A nanobody against a Sphingomonadaceae head decoration protein

The starting design was a 117-residue nanobody (VHH), modelled against the side of a head decoration protein from Sphingomonadaceae.

Target sequence: MPNIPYGGEGVPSGVDTQEFSYVELLAGHTPEFLAVPGYQGDGSVALPAFSVVGVTAGNLALAEQDALPLAIGITSAPILANGDVQKVGLIRGGNFNLDALNWHASFDTDAKKIAAFEGAPTPTNIVLQKVG

Starting nanobody: QVQLQESGGGLVEAGGSLRLSCLGSGLLSDFNVMGWFRQAPGKEREFVASIKIGDGSTNYADSVKGRFTISRDNAKNTVYLQMSSLKPEDTAVYYCAGRLLSGKVVWGQGTQVTVSS

Computed backbone of the complex, before any changes:
Amino acid sequence: MPNIPYGGEGVPSGVDTQEFSYVELLAGHTPEFLAVPGYQGDGSVALPAFSVVGVTAGNLALAEQDALPLAIGITSAPILANGDVQKVGLIRGGNFNLDALNWHASFDTDAKKIAAFEGAPTPTNIVLQKVG
Amino acid sequence: QVQLQESGGGLVEAGGSLRLSCLGSGLLSDFNVMGWFRQAPGKEREFVASIKIGDGSTNYADSVKGRFTISRDNAKNTVYLQMSSLKPEDTAVYYCAGRLLSGKVVWGQGTQVTVSS
Repeated sequence: MPNIPYGGEGVPSGVDTQEFSYVELLAGHTPEFLAVPGYQGDGSVALPAFSVVGVTAGNLALAEQDALPLAIGITSAPILANGDVQKVGLIRGGNFNLDALNWHASFDTDAKKIAAFEGAPTPTNIVLQKVG
Repeated sequence: QVQLQESGGGLVEAGGSLRLSCLGSGLLSDFNVMGWFRQAPGKEREFVASIKIGDGSTNYADSVKGRFTISRDNAKNTVYLQMSSLKPEDTAVYYCAGRLLSGKVVWGQGTQVTVSS
């Protein structure tokens, strides 16, 4: 965990002065990072960047561990909860730190997260790892 | 190692019916969810239907709602897809899939369904 000190000590704002933690997005250089266009959210719910998603009724939504359809990719940018259709690039390849991604709560173990893209209905070249 | 085997595919006239079966080598209770996907020539594999093993709740693609029914028989370790009012656009290879409690996904090898007009 990288240490980037933040010196807000003595300020009575409820802000805890702590060492800045860093969670690296990439866990390696292979497979090669790939993002493709052609995906969208409908703006009904917010999706942060780097959310693990599937497609439901033509729109991206957080992939759930106990449901099909299965995870197909990782969002490259946020989708705002603004009620509007928003086009976004979908990451379909790369080697990622599973702790840097946004997961539906049903992915409650590292083993489930590592397996999230196994058997994706649309082929992906995504590998997930835990970075110590 | 859990394996899934589809059966029941074939040639059927438009408007007809067909029942697909998916037999697991293990218990259905080893899965969170099981379901069916299909892939037509030149298209991506698409979701058709799923059933959560714990509570029996089902989910369907809009294109098949009202025509297809997914069900299970725990004693036979089998999931079924009853297809009715079949259309030529339902022609595809149908795959059974399931997500194990571990999070691992298992796929069958597929069974061809051809709907003639």

Numbering runs sequentially along each chain and follows no antibody scheme. The nanobody lay across two target loops. On the first, its Asn32 and Val33 met Asp66, while Val33, Phe37, Phe47 and Ser50 gathered around Leu68, and its Arg99 hydrogen-bonded to the backbone of Gln65. On the second, its Phe37, Arg45 and Trp107 rested against Pro121, with Trp107 also bonding to the backbone of Gly119. Its Val105 spanned the two loops, touching the target's Leu70 and Gly119.

All structures and binding outcomes here are predictions, with no measured affinities behind them. Each variant was built on, and compared with, the best design so far, called the reference.

1. Mutating serine 102 to arginine in CDR3 reduced predicted binding. The serine had made no lasting contact with the target, and the variant could not be placed reliably. A long, charged side chain may have been unwelcome here, though no lost contact explained the result.

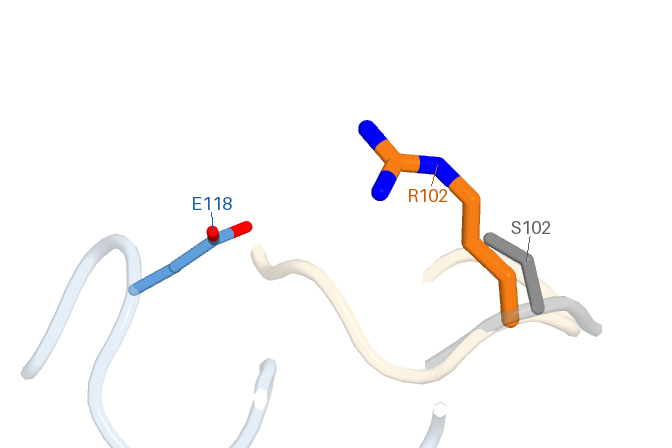
Serine 102 to arginine near the target's Glu118, with the old side chain gray, the new one orange and target residues blue. Only one of the repeated predictions is pictured each time, with dashes for its possible hydrogen bonds; some don't hold up in repeat predictions, and the text doesn't count them.

2. With lysine 52 to asparagine, serine 102 to threonine and valine 105 to isoleucine together, predicted binding was reduced. Lys52 had grazed the target's Asp66, Ser102 had been free, and Val105 had lain against the target's Leu70 and Gly119. No dependable pose emerged, and no single mutation could be blamed.

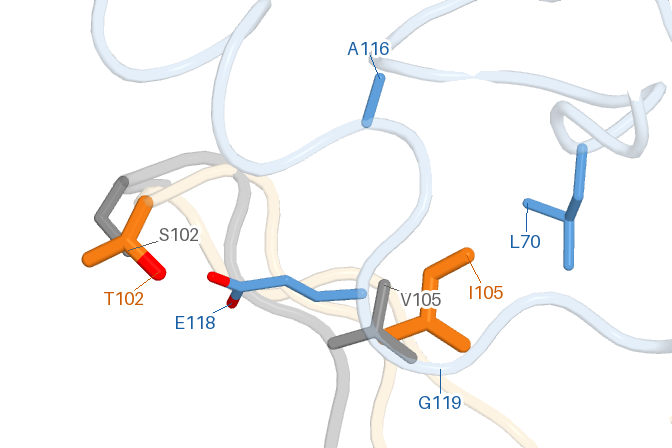
Valine 105 to isoleucine and serine 102 to threonine, with the target's Leu70, Glu118 and Gly119.

3. Serine 50 to methionine, in CDR2, lowered predicted binding. The small serine had fitted against the target's Leu68, whereas the variant's placement was uncertain. Methionine normally suits a leucine neighbour, so lack of room was a plausible cause.

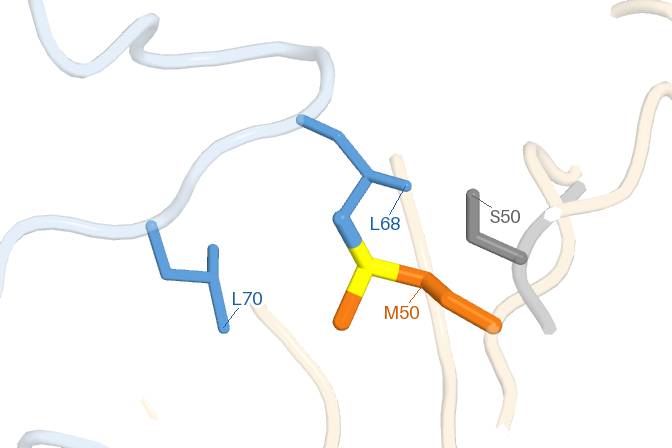
Serine 50 to methionine, with the target's Leu68 and Leu70.

4. Changing arginine 99 to glutamine in CDR3 reduced predicted binding. Arginine had leaned on the target's Gln65 and bonded to its backbone. Shorter and neutral, glutamine probably served that backbone less well, and the model found no convincing pose.

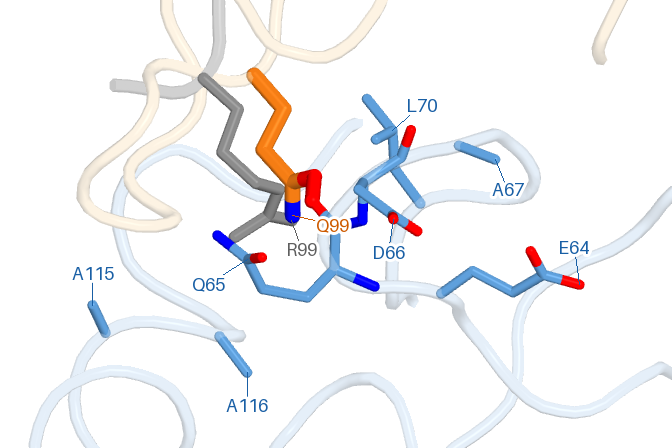
Arginine 99 to glutamine beside the target's loop from Glu64 to Ala67.

5. Changing arginine 99 to lysine improved predicted binding. Lysine kept both interactions with the target's Gln65 and added a hydrogen bond to the backbone of Ala67, although the nanobody's Asn32 loosened from the target's Asp66. A compact positive group on a flexible chain seemed to fit the loop's carbonyl oxygens better than either arginine or glutamine. This variant became the reference.

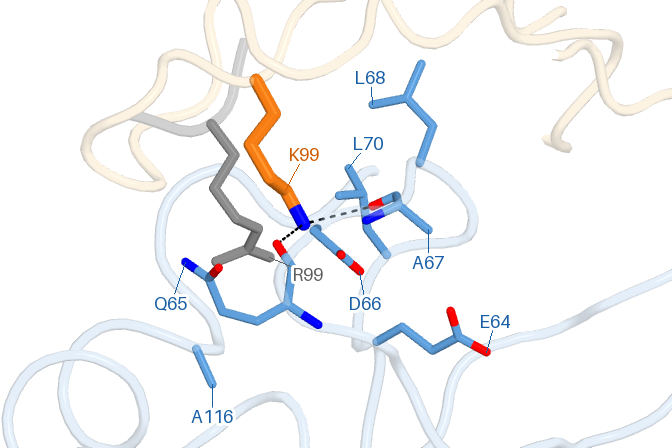
Arginine 99 to lysine, with the target's Glu64, Gln65, Ala67 and Leu70.

6. Combining lysine 99 to glutamine, serine 102 to glycine and valine 105 to isoleucine sharply reduced predicted binding and left the pose unresolved. Ser102 had only brushed the target's Gln65, and Val105 had contacted its Leu70. Losing the lysine and its backbone bonds was the likeliest cause, given variant 4, but the mutations were not separated.

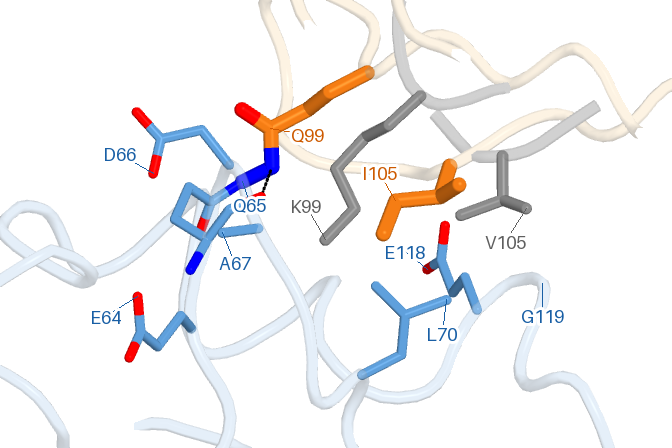
Lysine 99 to glutamine and valine 105 to isoleucine, with the target's Gln65, Ala67, Leu70 and Gly119.

7. For valine 33 to asparagine, lysine 99 to glutamine and glycine 103 to alanine, predicted binding was greatly reduced, with no trustworthy pose. Besides removing the lysine, this put a polar group where Val33 had met the target's Ala67 and Leu68. Gly103 had hardly reached the target's Gln65. Any of the three could have contributed.

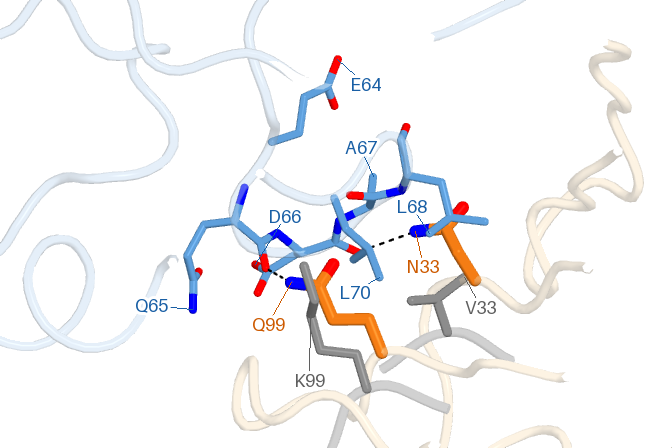
Lysine 99 to glutamine and valine 33 to asparagine, with the target's Gln65, Ala67 and Leu68.

8. Glycine 35 to valine, in CDR1, reduced predicted binding. Glycine had sat just within reach of the target's Leu68, and the variant did not settle into a clear position. A branched side chain may have crowded that leucine.

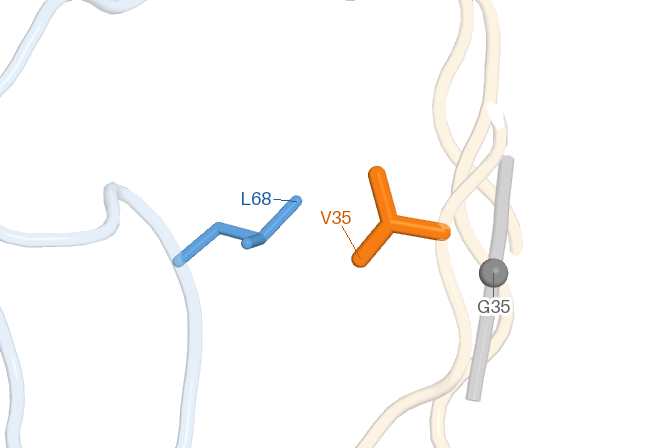
Glycine 35 to valine, with the target's Leu68.

9. Asparagine 32 to glutamate, serine 102 to glutamine and valine 105 to tryptophan together cut predicted binding steeply. Asn32 and Ser102 had made only glancing contacts, and the variant had no reliable pose. Glutamate could have repelled the target's Asp66, or tryptophan overfilled the valine's place beside the target's Leu70, but neither was tested alone.

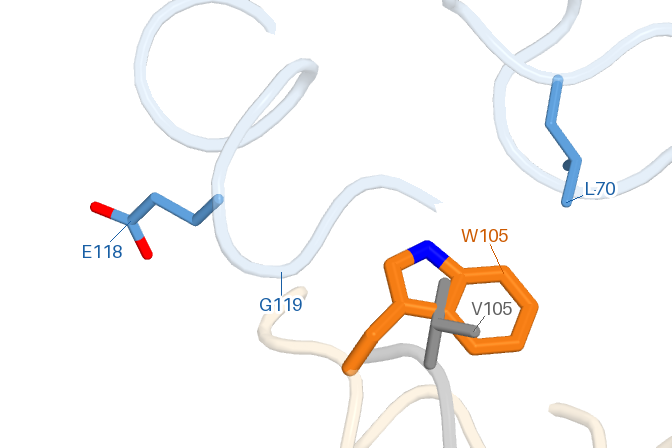
Valine 105 to tryptophan, with the target's Leu70, Glu118 and Gly119.

10. With glycine 35 to aspartate, predicted binding was strongly reduced and the pose was again uncertain. The glycine had bordered the target's hydrophobic Leu68, and burying a charge there would be costly. That might explain why aspartate fared worse than valine.

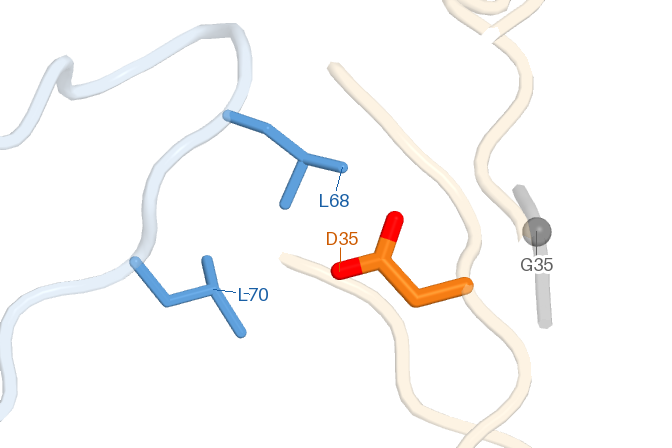
Glycine 35 to aspartate, with the target's Leu68 and Leu70.

11. Asparagine 32 to glycine, in CDR1, left predicted binding essentially unchanged, and the reference was retained. A faint contact with the target's Asp66 disappeared, suggesting that the asparagine had contributed little.

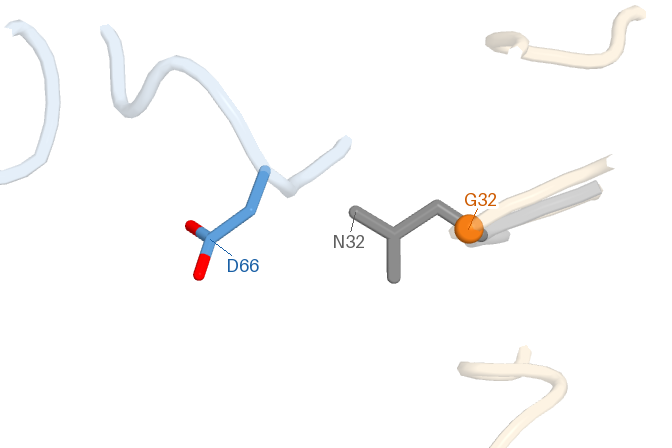
Asparagine 32 to glycine, with the target's Asp66.

12. After lysine 52 to histidine, in CDR2, predicted binding was about the same, so the lysine stayed. Both side chains merely skimmed the target's Asp66, and in this pose the full positive charge appeared to matter little.

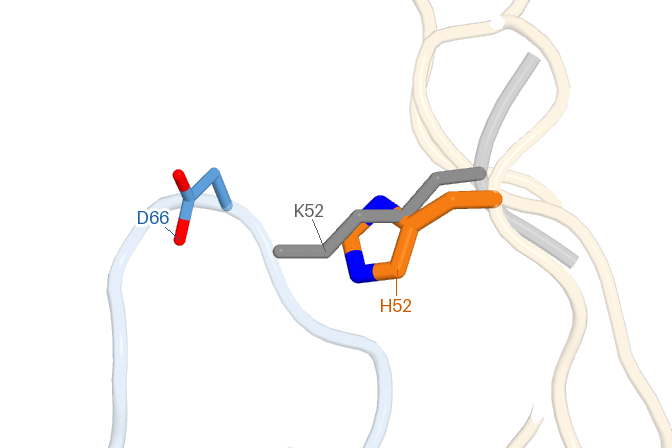
Lysine 52 to histidine, with the target's Asp66.

13. Methionine 34 to phenylalanine, in CDR1, reduced predicted binding and gave no clear pose. Methionine's marginal contact with the target's Leu68 hardly accounted for this. The position usually points into a nanobody's core, where a rigid ring might have disturbed the binding surface indirectly.

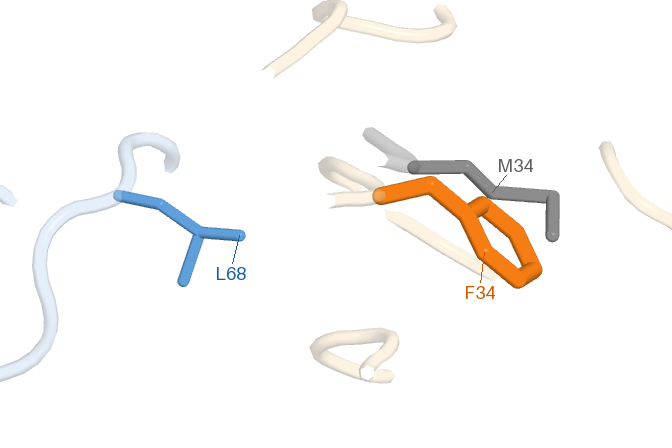
Methionine 34 to phenylalanine, with the target's Leu68.

14. Asparagine 32 to aspartate, lysine 99 to tyrosine and serine 102 to threonine jointly brought a large reduction in predicted binding, and the complex could not be modelled with confidence. Asn32 and Ser102 had been peripheral, while Lys99 had bonded to the target's Gln65 and Ala67. Losing that lysine and placing an acid near the target's Asp66 were both plausible causes.

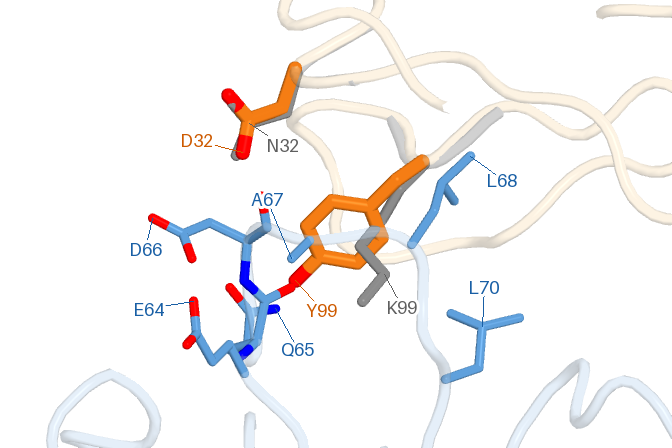
Lysine 99 to tyrosine and asparagine 32 to aspartate, laid onto the reference pose, with the target's Gln65, Asp66 and Ala67.

15. Mutating serine 102 to leucine greatly improved predicted binding. Where serine had only brushed the target's Gln65, leucine bonded to it through its own backbone and packed against Ala111 in a target helix. The rest of CDR3 engaged too: the backbone of Leu101 bonded to the target's Gln65, Lys104 met the target's Glu118, and Val105 made a backbone-to-backbone bond with that glutamate. The nanobody's Phe37 lost the target's Pro121. A nonpolar foothold on the helix, which the charged arginine of variant 1 was less suited to provide, probably steadied the loop. This became the reference.

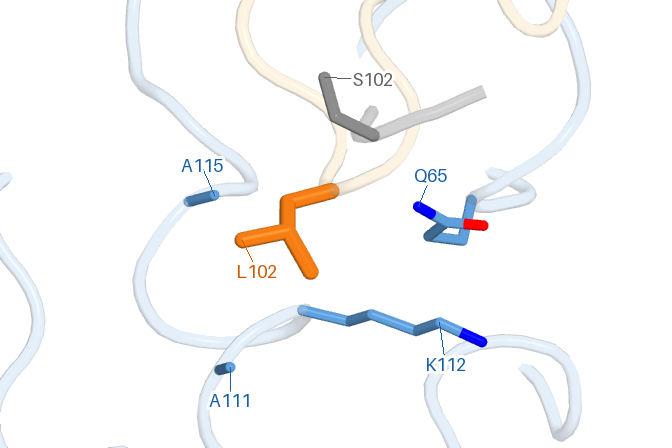
Serine 102 to leucine, with the target's Gln65, Ala111, Lys112 and Ala115.

16. Lysine 52 to leucine reduced predicted binding severely, leaving no dependable pose. In this reference, Lys52 had formed a salt bridge with the target's Asp66, which leucine could not replace. Histidine had probably been tolerated earlier because it was polar and the bridge had not yet formed.

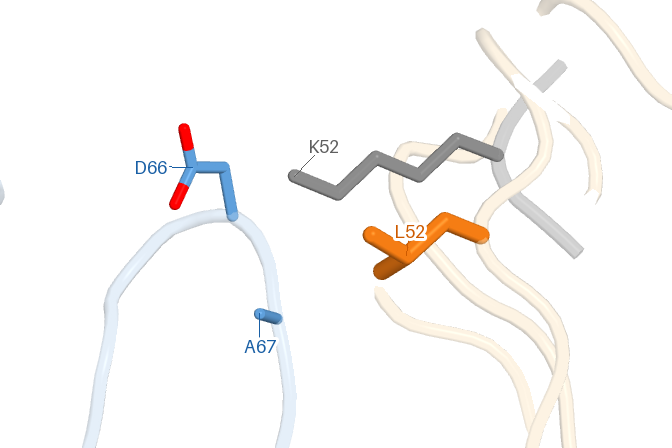
Lysine 52 to leucine, with the target's Asp66 and Ala67.

17. With glycine 35 to alanine, leucine 101 to proline and lysine 104 to serine, predicted binding was improved. Pro101 kept the backbone bond to the target's Gln65, Ser104 still met the target's Glu118, and Ala35 lacked even glycine's slight contact. The nanobody's Lys99 gained the target's Leu70, while its Val33 left Ala67 and Leu68, and its Phe37 left Leu68. Proline may have stiffened CDR3, but the contacts did not clearly explain the gain or single out a mutation. All three were carried forward.

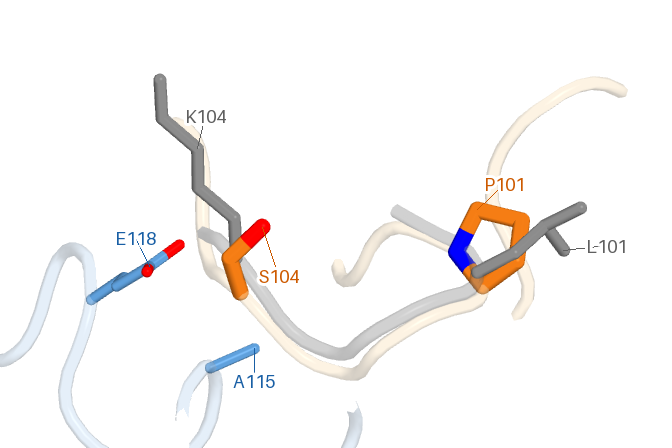
Lysine 104 to serine and leucine 101 to proline, with the target's Ala115 and Glu118.

18. Asparagine 32 to leucine improved predicted binding and was kept. Asparagine had scarcely touched the target's Asp66, whereas leucine packed against it. Since glycine had made no difference earlier, the gain probably came from added contact surface rather than from removing the amide.

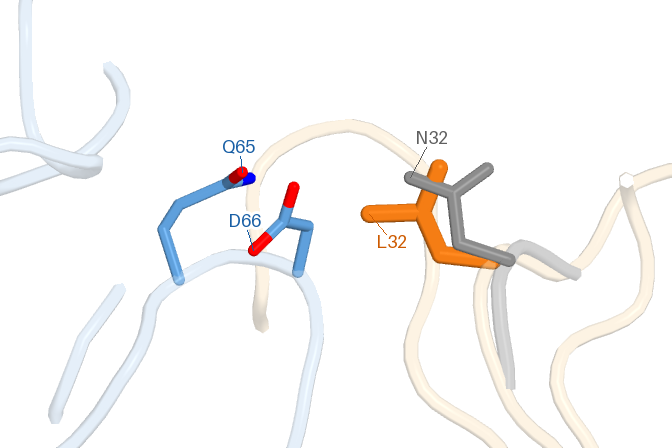
Asparagine 32 to leucine, with the target's Gln65 and Asp66.

Variant 18 was the best design overall, with a confidently modelled interface and predicted binding far above that of the start. It carried the new residues Leu32, Ala35, Lys99, Pro101, Leu102 and Ser104.

Final nanobody: QVQLQESGGGLVEAGGSLRLSCLGSGLLSDFLVMAWFRQAPGKEREFVASIKIGDGSTNYADSVKGRFTISRDNAKNTVYLQMSSLKPEDTAVYYCAGKLPLGSVVWGQGTQVTVSS

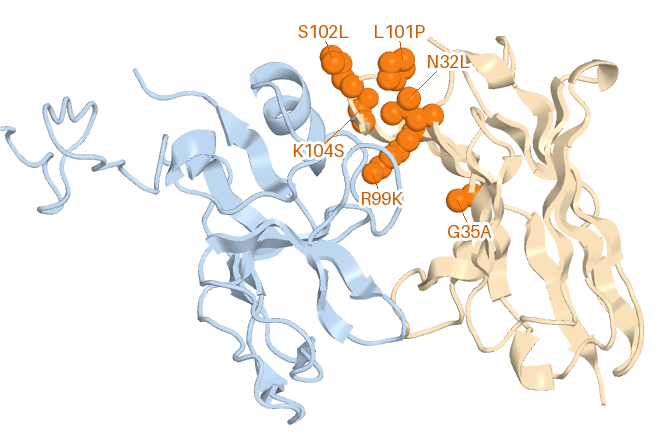
The final complex, with the target pale blue, the nanobody pale orange and side chains that differ from the start as orange spheres.

Against this target, the predictions favored a CDR3 that held both loops and reached the helix. Position 99 did best as lysine, which ultimately bonded to the backbones of the target's Glu64, Gln65 and Ala67. Position 102 did best as a nonpolar leucine against the target's Ala111, and leucine also suited position 32, against Asp66. The nanobody's backbone supplied further bonds, from positions 101 and 102 to the target's Gln65 and from 105 to its Glu118.

Around these, the nanobody's Phe37, Val105 and Trp107 covered the target's Leu70, its Phe47 and Ser50 met Leu68, and its Glu44 paired with Tyr39 and Arg92. The predictions favored small residues at 35 and 50 and a polar, preferably basic one at 52, although that salt bridge was not among the final contacts. They disfavored glutamine at 99, arginine at 102, phenylalanine at 34, leucine at 52, and bulk or negative charge beside the target's Leu68. Acids at 32 and larger residues at 105 fared poorly only in combinations, so the case against them remained weaker.